The binder covers a mostly helical face of 50S ribosomal protein L30 from Gemmatimonadota, along with neighbouring loops and part of a strand. The surface mixes charged side chains, many of them arginines, with nonpolar ones.

The target sequence is: MARNPVVGRQGPGHRAATIPAESEAKTLDVRQTRSSIGHPDTMRRTLRALGIRHHQQTVRVTNTESIRGMLYKVRHLIEVTPA

The starting binder, an antibody Fv, is: VH: EVQLVESGGGLIQPGGSLRLSCVVSGFSIETYAMSWIRQAPGKGLEWVSVIFVSLQTKYADSVKGRFTISRDSSQNTLYLQMNSLRAEDTAVYYCARNNGYFDAWGQGTLVTVSS VL: DIQMTQSPSPLSASVGDRVTITCQASQDISDDLNWYQQKPGKAPKLLIHDASKLEAGVPSRFSGSGSGTDFTFTISSLQPEDIATYYCQQDNSDPDTFGGGTKVEIK

Predicted starting complex, target first:
């Protein structure tokens, strides 16, 4: 039985996410851990393009250079884990 | 310059199938969500489907199970496979770049489903 | 689904008039409301996003306001080239939904 990831280990929203290198994982799970309220509109648009409309929503993405650039833009609002 | 060009529309009988294409230039289809939106003659706009950068897809209830959105990033092209077509699917079909709002649109391609 | 109700529809006005179109959402959508212009035979064009933010290149006579459930789109001085149908659209919740449209005509 797979163990659930430790939620809140890093504390949500205070640390920028570490984005695994392409060699570490081909796919990534991305979860929004902080609200986009009070942040630049470009961050909200980036989350929407990833398919995230709401806090706590998780999406799975391919670990490409362009996707990594998008994740970097929102790194303070998300958590990223190898999938 | 951003361009979206739809093709593949035409006249088809009920129950038939069509595949629409949308060739995109000026941006990479990998980094944006993309949508199909349709407009029946003389009517308003209706969202049809979205594909996100995650490859998650969503569909309007009226087309779910009959339409499939997909993309080919190497060709920078969005697709809509339309099966089991009905008269109420008659519309101009637009592809659009999706930032939550639709900030770039193609010219549309007409699909007519008629006996 | 979130229902979007536009009014008036249709609307007739004279060149130079202030034109106001309202859009009401069936539930709170914050500022996730966008406005599009569609001229006959053409694709829609985004004018305003996030309730009040004017898209680049859009004339300043166009404006938007509101939040929550009630939104307003205004043309401060109607021009002949503004003959079009205007649509609101929410992007707060799936599925994305549009208002029924407001056809603006010059009388």
């Amino acid at each position: 039985m797979a163990r659930n990831p430790v939620v809140g280990r890093q504390g949500p929203g205070h640390r920028a996410a570490t984005i695994p290198a392409e060699s570490e994982a081909k796919t990534l799970d991305v979860r929004q851990t902080r609200s986009s309220i009070g942040h630049p509109d470009t961050m909200r648009r980036t989350l929407r393009a990833l398919g995230i409309r709401h806090h706590q929503q998780t999406v799975r993405v391919t670990n490409t250079e362009s996707i990594r650039g998008m994740l970097y833009k929102v790194r303070h609002l998300i958590e990223v884990t190898p999938a | 310059e951003v361009q979206l060009v739809e093709s593949g529309g035409g006249l088809i009988q009920p129950g038939g199938s069509l595949r629409l294409s949308c060739v995109v230039s000026g941006f990479s289809i990998e980094t944006y969500a993309m949508s199909w939106i349709r407009q029946a003659p003389g009517k308003g706009l209706e969202w049809v489907s979205v594909i996100f950068v995650s490859l998650q897809t969503k569909y309007a209830d009226s087309v779910k199970g009959r339409f499939t959105i997909s993309r080919d990033s190497s060709q920078n092209t969005l697709y809509l496979q339309m099966n089991s077509l009905r008269a109420e699917d008659t519309a101009v079909y637009y592809c659009a770049r999706n930032n939550g709002y639709f900030d770039a649109w193609g010219q549309g391609t007409l699909v007519t489903v008629s006996s | 689904d979130i229902q979007m109700t536009q009014s008036p529809s249709p609307l007739s006005a004279s060149v130079g008039d202030r034109v106001t179109i309202t859009c009401q959402a069936s539930q709170d959508i914050s500022d996730d409301l966008n406005w599009y212009q569609q001229k006959p035979g053409k694709a829609p064009k985004l004018l305003i996003h996030d309730a009040s933010k004017l898209e680049a290149g859009v004339p300043s006579r166009f404006s938007g306001s509101g939040s929550g459930t009630d939104f307003t789109f205004t043309i401060s001085s109607l021009q002949p080239e503004d003959i079009a149908t205007y649509y609101c659209q929410q992007d707060n919740s799936d599925p994305d939904t549009f208002g029924g449209g407001t056809k603006v005509e010059i009388k």

Residues marked HC or LC belong to the antibody's heavy or light chain, numbered sequentially along each, and unmarked residues belong to the target. All structures and binding changes here are computed, not measured. Each trial is compared with the parent sequence, the best design so far.

In the starting design, HC Y101 in CDR-H3 rests against R45, while LC D50 in CDR-L2 forms a salt bridge with R44 close to the like-charged D41. Do HC Y101→W and LC D50→E make the association less stable? No, it is predicted to become more stable, and both changes are kept. The tryptophan lies against R44, which the glutamate now touches as well as pairing with it. LC H49 gains a hydrogen bond to D41, and LC K53 is no longer near R44's positive charge. Either larger side chain may help by covering that arginine.

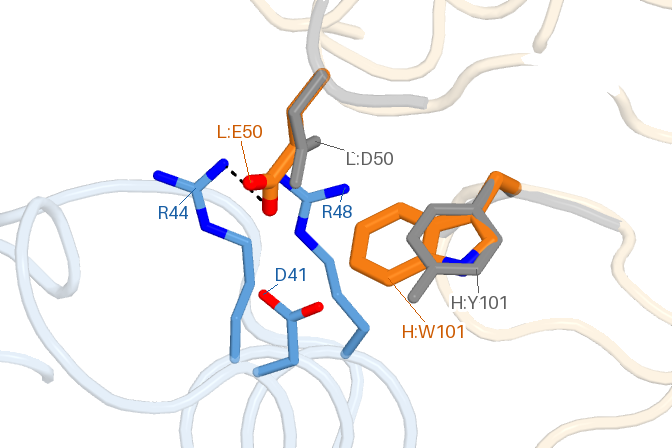
LC D50→E and HC Y101→W near D41, R44 and R48, with the old binder laid onto the new pose, old side chains gray, new ones orange and target residues blue. Each close-up shows one of several predicted models, with close polar atoms joined by dashes; the discussion ignores those that don't recur across predictions.

HC N99, also in CDR-H3, touches R45. Is HC N99→M enhancing, neutral or detrimental for affinity? Detrimental, in the prediction. Methionine still meets R45, but HC W101 loses contact with R44. A short polar residue may fit better here, though the contacts leave the cause unclear.

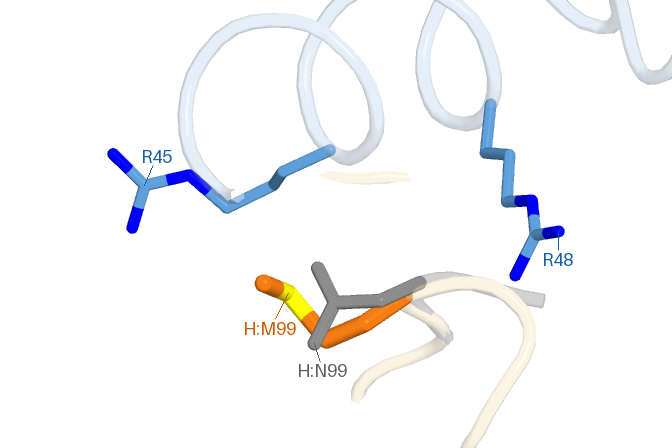
HC N99→M beside R45 and R48.

LC D94 in CDR-L3 makes a salt bridge with R53. Is it true that LC D94→Y would impair recognition? True, recognition is predicted to suffer. Tyrosine lies against R53 and hydrogen-bonds to it, which apparently cannot make up for the lost charge pairing.

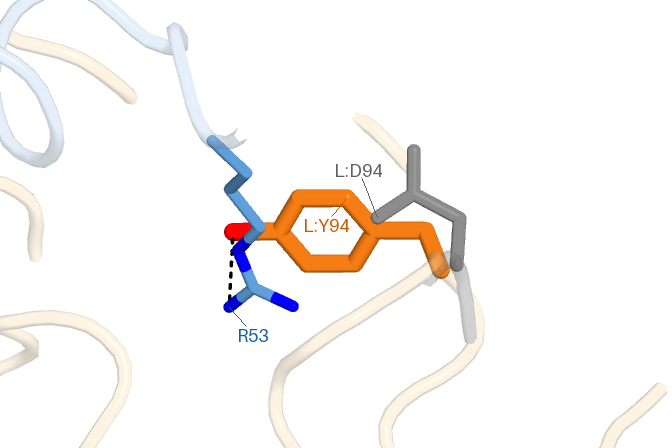
LC D94→Y beside R53.

In CDR-H2, HC F52 sits against G51 and HC S54 against V61. Do HC F52→N and HC S54→R make a weaker binder? Yes, a far weaker one by prediction, with no reliable docking arrangement. Losing an aromatic ring or bringing a long cation to a nonpolar patch could each be responsible.

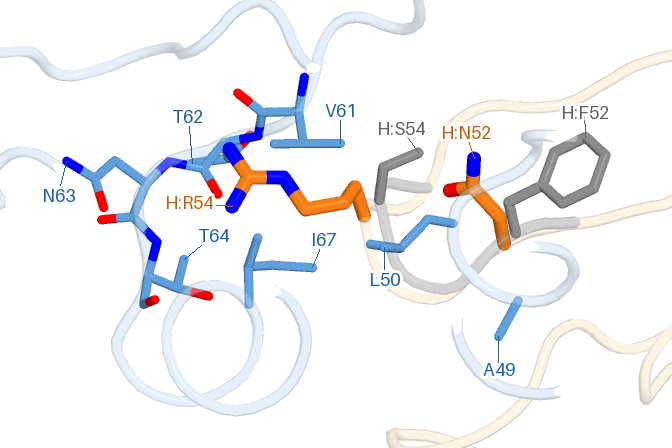
HC F52→N and HC S54→R laid onto the earlier pose, near A49, L50, V61 and I67.

LC D31 in CDR-L1 forms another salt bridge with R44. Does LC D31→P destabilize the association? No, the modelled association becomes more stable, and proline joins the parent sequence. It nestles against I37, although the salt bridge and HC W101's contact with R44 are lost. The compact ring probably suits that nonpolar neighbour and may stiffen the loop, while R44 still has other acidic partners.

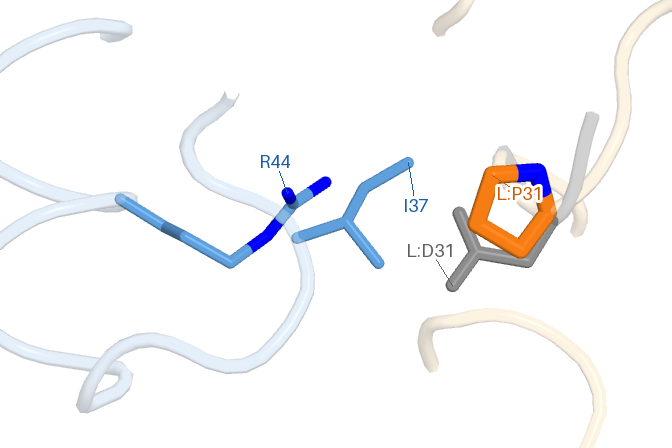
LC D31→P near I37 and R44.

HC S54 touches V61, and LC S93 in CDR-L3 only grazes R53. How would you classify the effect of HC S54→T with LC S93→N on affinity? It is computed to be enhancing, so both carry forward. Threonine reaches L50 as well as V61, and asparagine hydrogen-bonds to H54, while HC V53 loses touch with I67. The added methyl group or the new hydrogen bond could account for the gain.

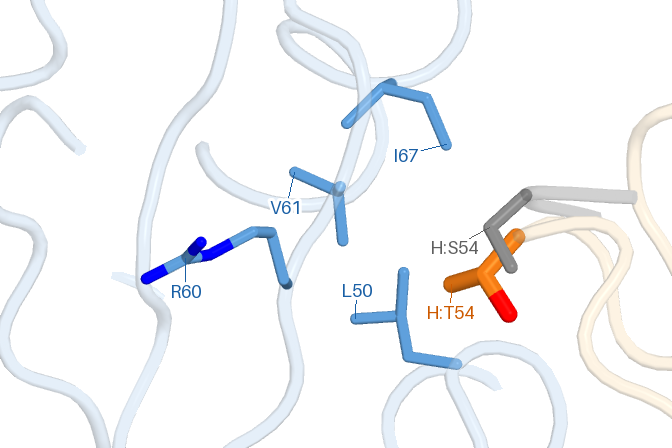
HC S54→T among L50, R60, V61 and I67.

HC E30 in CDR-H1 has no lasting target contact, whereas HC T54 lies against L50 and V61. Would HC E30→N and HC T54→L impair recognition? Yes, severely, according to the prediction. The asparagine also finds no partner. Leucine adds a contact with I67, but HC V53 comes away from L50. Leucine may crowd its neighbour, though removing a negative charge near this basic target could also matter.

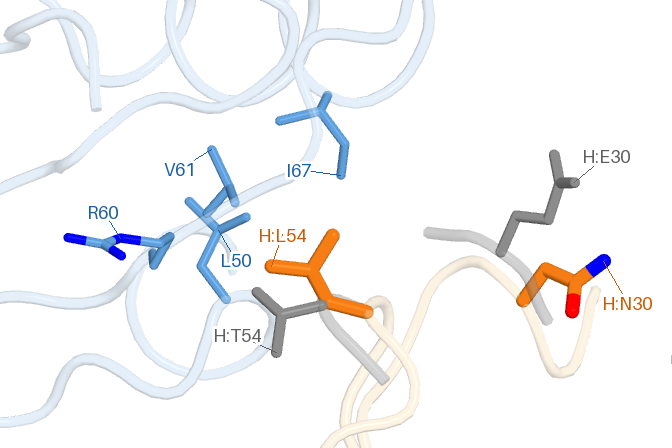
HC T54→L and HC E30→N, with L50, R60, V61 and I67.

HC Y32 in CDR-H1 just brushes A49. LC D91 in CDR-L3 forms a salt bridge with R48 and backbone hydrogen bonds with R48 and R53. Do HC Y32→N and LC D91→H weaken the binder? No, it is predicted to be stronger, and both enter the parent sequence. Histidine hydrogen-bonds to R48 and retains the backbone bond to R53. The asparagine makes no steady contact, but HC E30 now hydrogen-bonds to S66, HC T31 meets M70 and HC A33 meets A49. Removing the bulky tyrosine may let CDR-H1 settle closer, although the two effects cannot be separated.

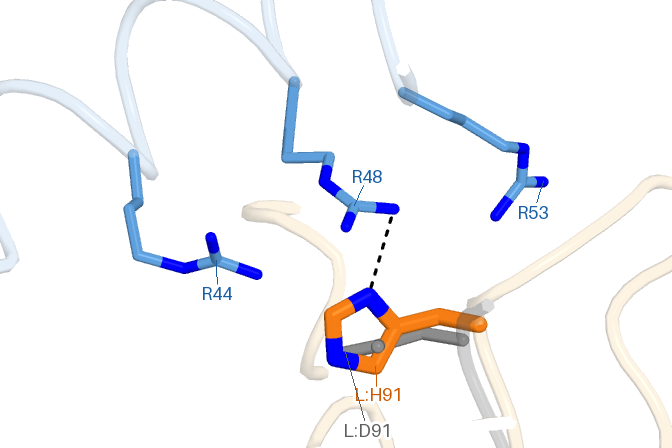
LC D91→H near R44, R48 and R53.

LC N92 in CDR-L3 has a backbone hydrogen bond with H54. Does LC N92→I make the association less stable? Yes, computed stability falls. That bond survives and LC H91 gains packing against R48, but HC W101 loses contact with D41. These shifts offer no clear explanation, though a branched, nonpolar side chain may sit poorly in this polar loop.

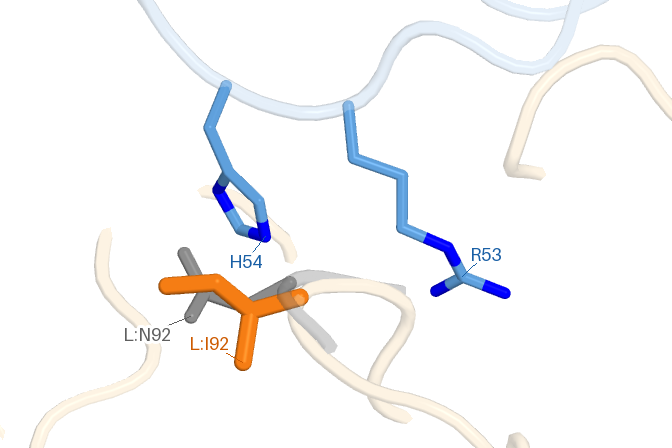
LC N92→I near R53 and H54.

HC W101 now lies against D41 and R45, and the framework residue LC H49 touches and hydrogen-bonds to D41. Is the combination of HC W101→Y and LC H49→Y enhancing, neutral or detrimental? The predicted effect on affinity is detrimental. LC Y49 preserves both interactions, but HC Y101 reaches only R45. LC P31 also loses I37, and LC H91 its hydrogen bond to R48. Tryptophan's broader ring may span this helix better.

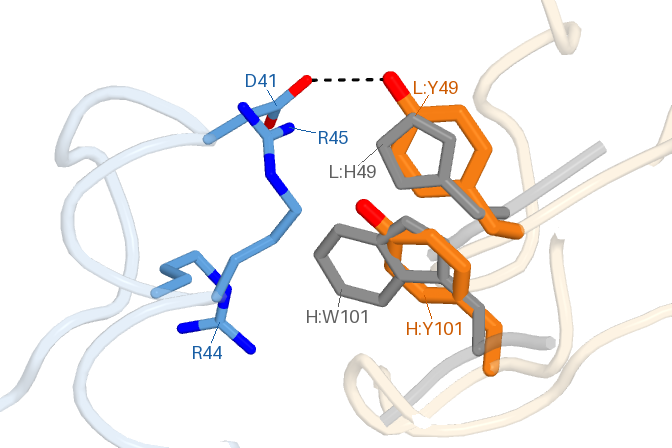
HC W101→Y and LC H49→Y near D41, R44 and R45.

HC G100 in CDR-H3 scarcely reaches R48, while LC D32 in CDR-L1 forms salt bridges with both R44 and R48. Is it true that HC G100→F with LC D32→G would impair recognition? True, modelled recognition declines. Phenylalanine lies against R44, R48 and R53, but the glycine holds nothing. HC F52 shifts from L50 to R48, and CDR-H1 loses its contacts with S66 and A49. The ring probably cannot replace an acid serving two arginines, and its bulk may displace nearby loops.

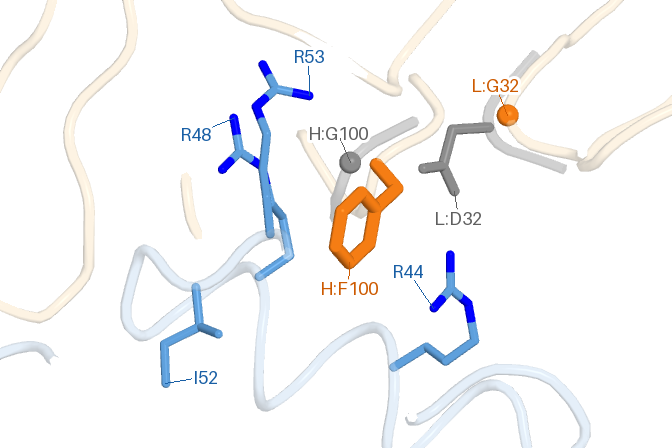
HC G100→F and LC D32→G near R44, R48, I52 and R53.

HC T54 rests on L50 and V61, and LC P31 on I37. Do HC T54→S and LC P31→L make a weaker binder? Yes, weaker in the prediction. Serine only skims L50, R60 and V61, leucine makes no lasting contact, and HC W101 loses D41. Two small, snug nonpolar contacts loosen together, so either may carry the cost.

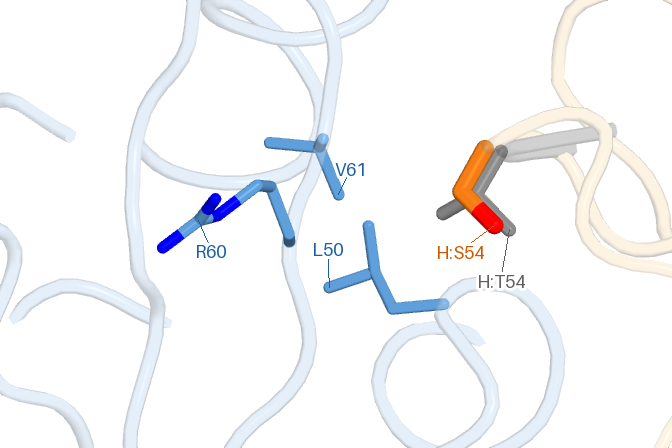
HC T54→S near L50, R60 and V61.

LC P31 touches I37, and LC K53 in CDR-L2 now forms a salt bridge with D41. Do LC P31→Y and LC K53→R destabilize the association? Yes, it is expected to be less stable. Both new residues keep those partners, and only HC W101's contact with D41 disappears, so the contacts explain little. Proline's shape may matter more than simply touching I37.

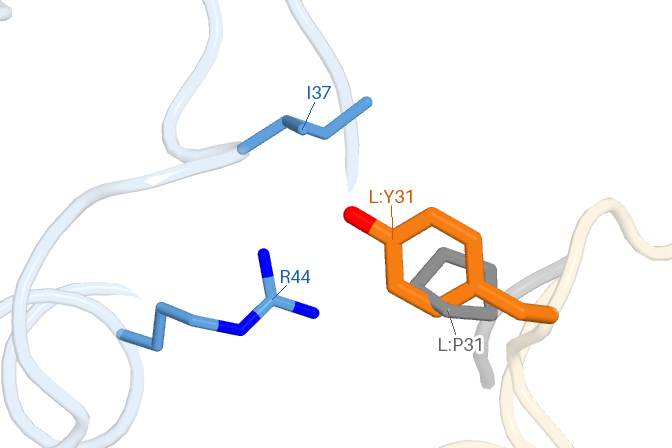
LC P31→Y near I37 and R44.

LC D94 and LC D96 in CDR-L3 both form salt bridges with R53. How would you classify LC D94→E with LC D96→H? Strongly detrimental to predicted affinity. The antibody docks differently, with both residues touching and hydrogen-bonding to D41, which puts the glutamate beside a like charge. The aspartate pair probably helps fix the antibody's orientation through R53.

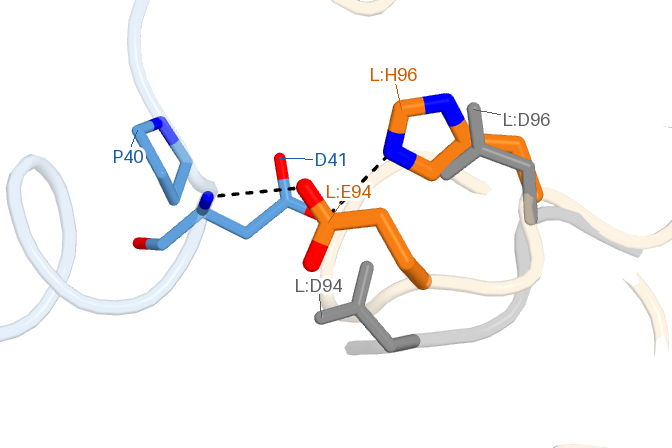
LC D94→E and LC D96→H near P40 and D41, with the old binder laid onto the new pose.

HC V53 in CDR-H2 sits among A49, L50, I67 and M70, and its backbone hydrogen-bonds to that of A49. Would HC V53→K impair recognition? Yes, predicted recognition is far worse, and no dependable pose emerges. A long, charged side chain is probably too costly to bury in this hydrophobic pocket.

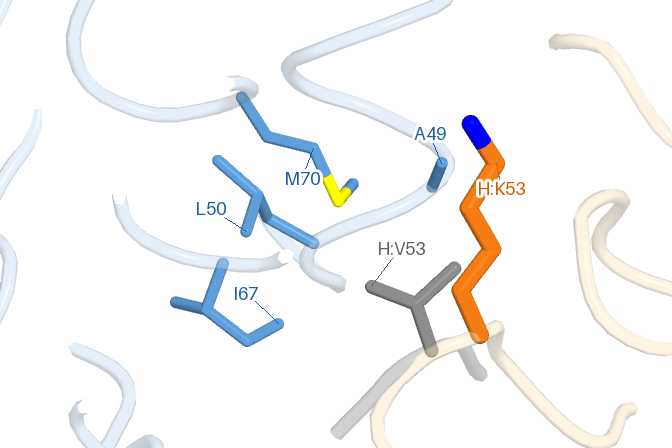
HC V53→K among A49, L50, I67 and M70.

The best design overall carries HC Y32→N, HC S54→T and HC Y101→W, together with LC D31→P, LC D50→E, LC D91→H and LC S93→N. It is predicted to bind far better than the starting antibody, with a confidently modelled interface.

Its sequence is: VH: EVQLVESGGGLIQPGGSLRLSCVVSGFSIETNAMSWIRQAPGKGLEWVSVIFVTLQTKYADSVKGRFTISRDSSQNTLYLQMNSLRAEDTAVYYCARNNGWFDAWGQGTLVTVSS VL: DIQMTQSPSPLSASVGDRVTITCQASQDISPDLNWYQQKPGKAPKLLIHEASKLEAGVPSRFSGSGSGTDFTFTISSLQPEDIATYYCQQHNNDPDTFGGGTKVEIK

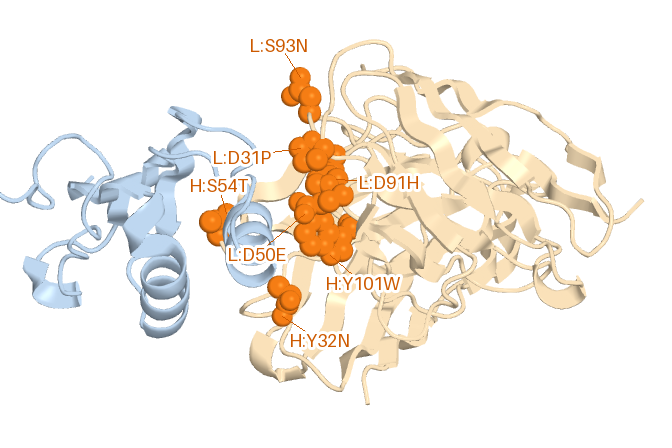
The whole final complex, with the target pale blue, the binder pale orange and side chains that differ from the start as orange spheres.

Against this target, the predictions favor a binder that serves two kinds of surface. The nonpolar patch of A49, L50, V61, I67 and M70 suits compact, uncharged side chains, especially valine at HC 53 and threonine at HC 54, with HC F52 alongside. The arginines suit well-placed acids: LC D32 for R44 and R48, LC E50 for R44, and LC D94 and LC D96 for R53. Around these, the favored design has HC W101 across D41 and R45, LC H49 and LC K53 at D41, and asparagines at HC 99 and LC 92.

Not every salt bridge needs keeping, since proline at LC 31 and histidine at LC 91 both replace one in improved designs. The predictions do argue against long cations in the nonpolar patch, disturbing the aspartates at R53, and adding bulk merely to gain contacts.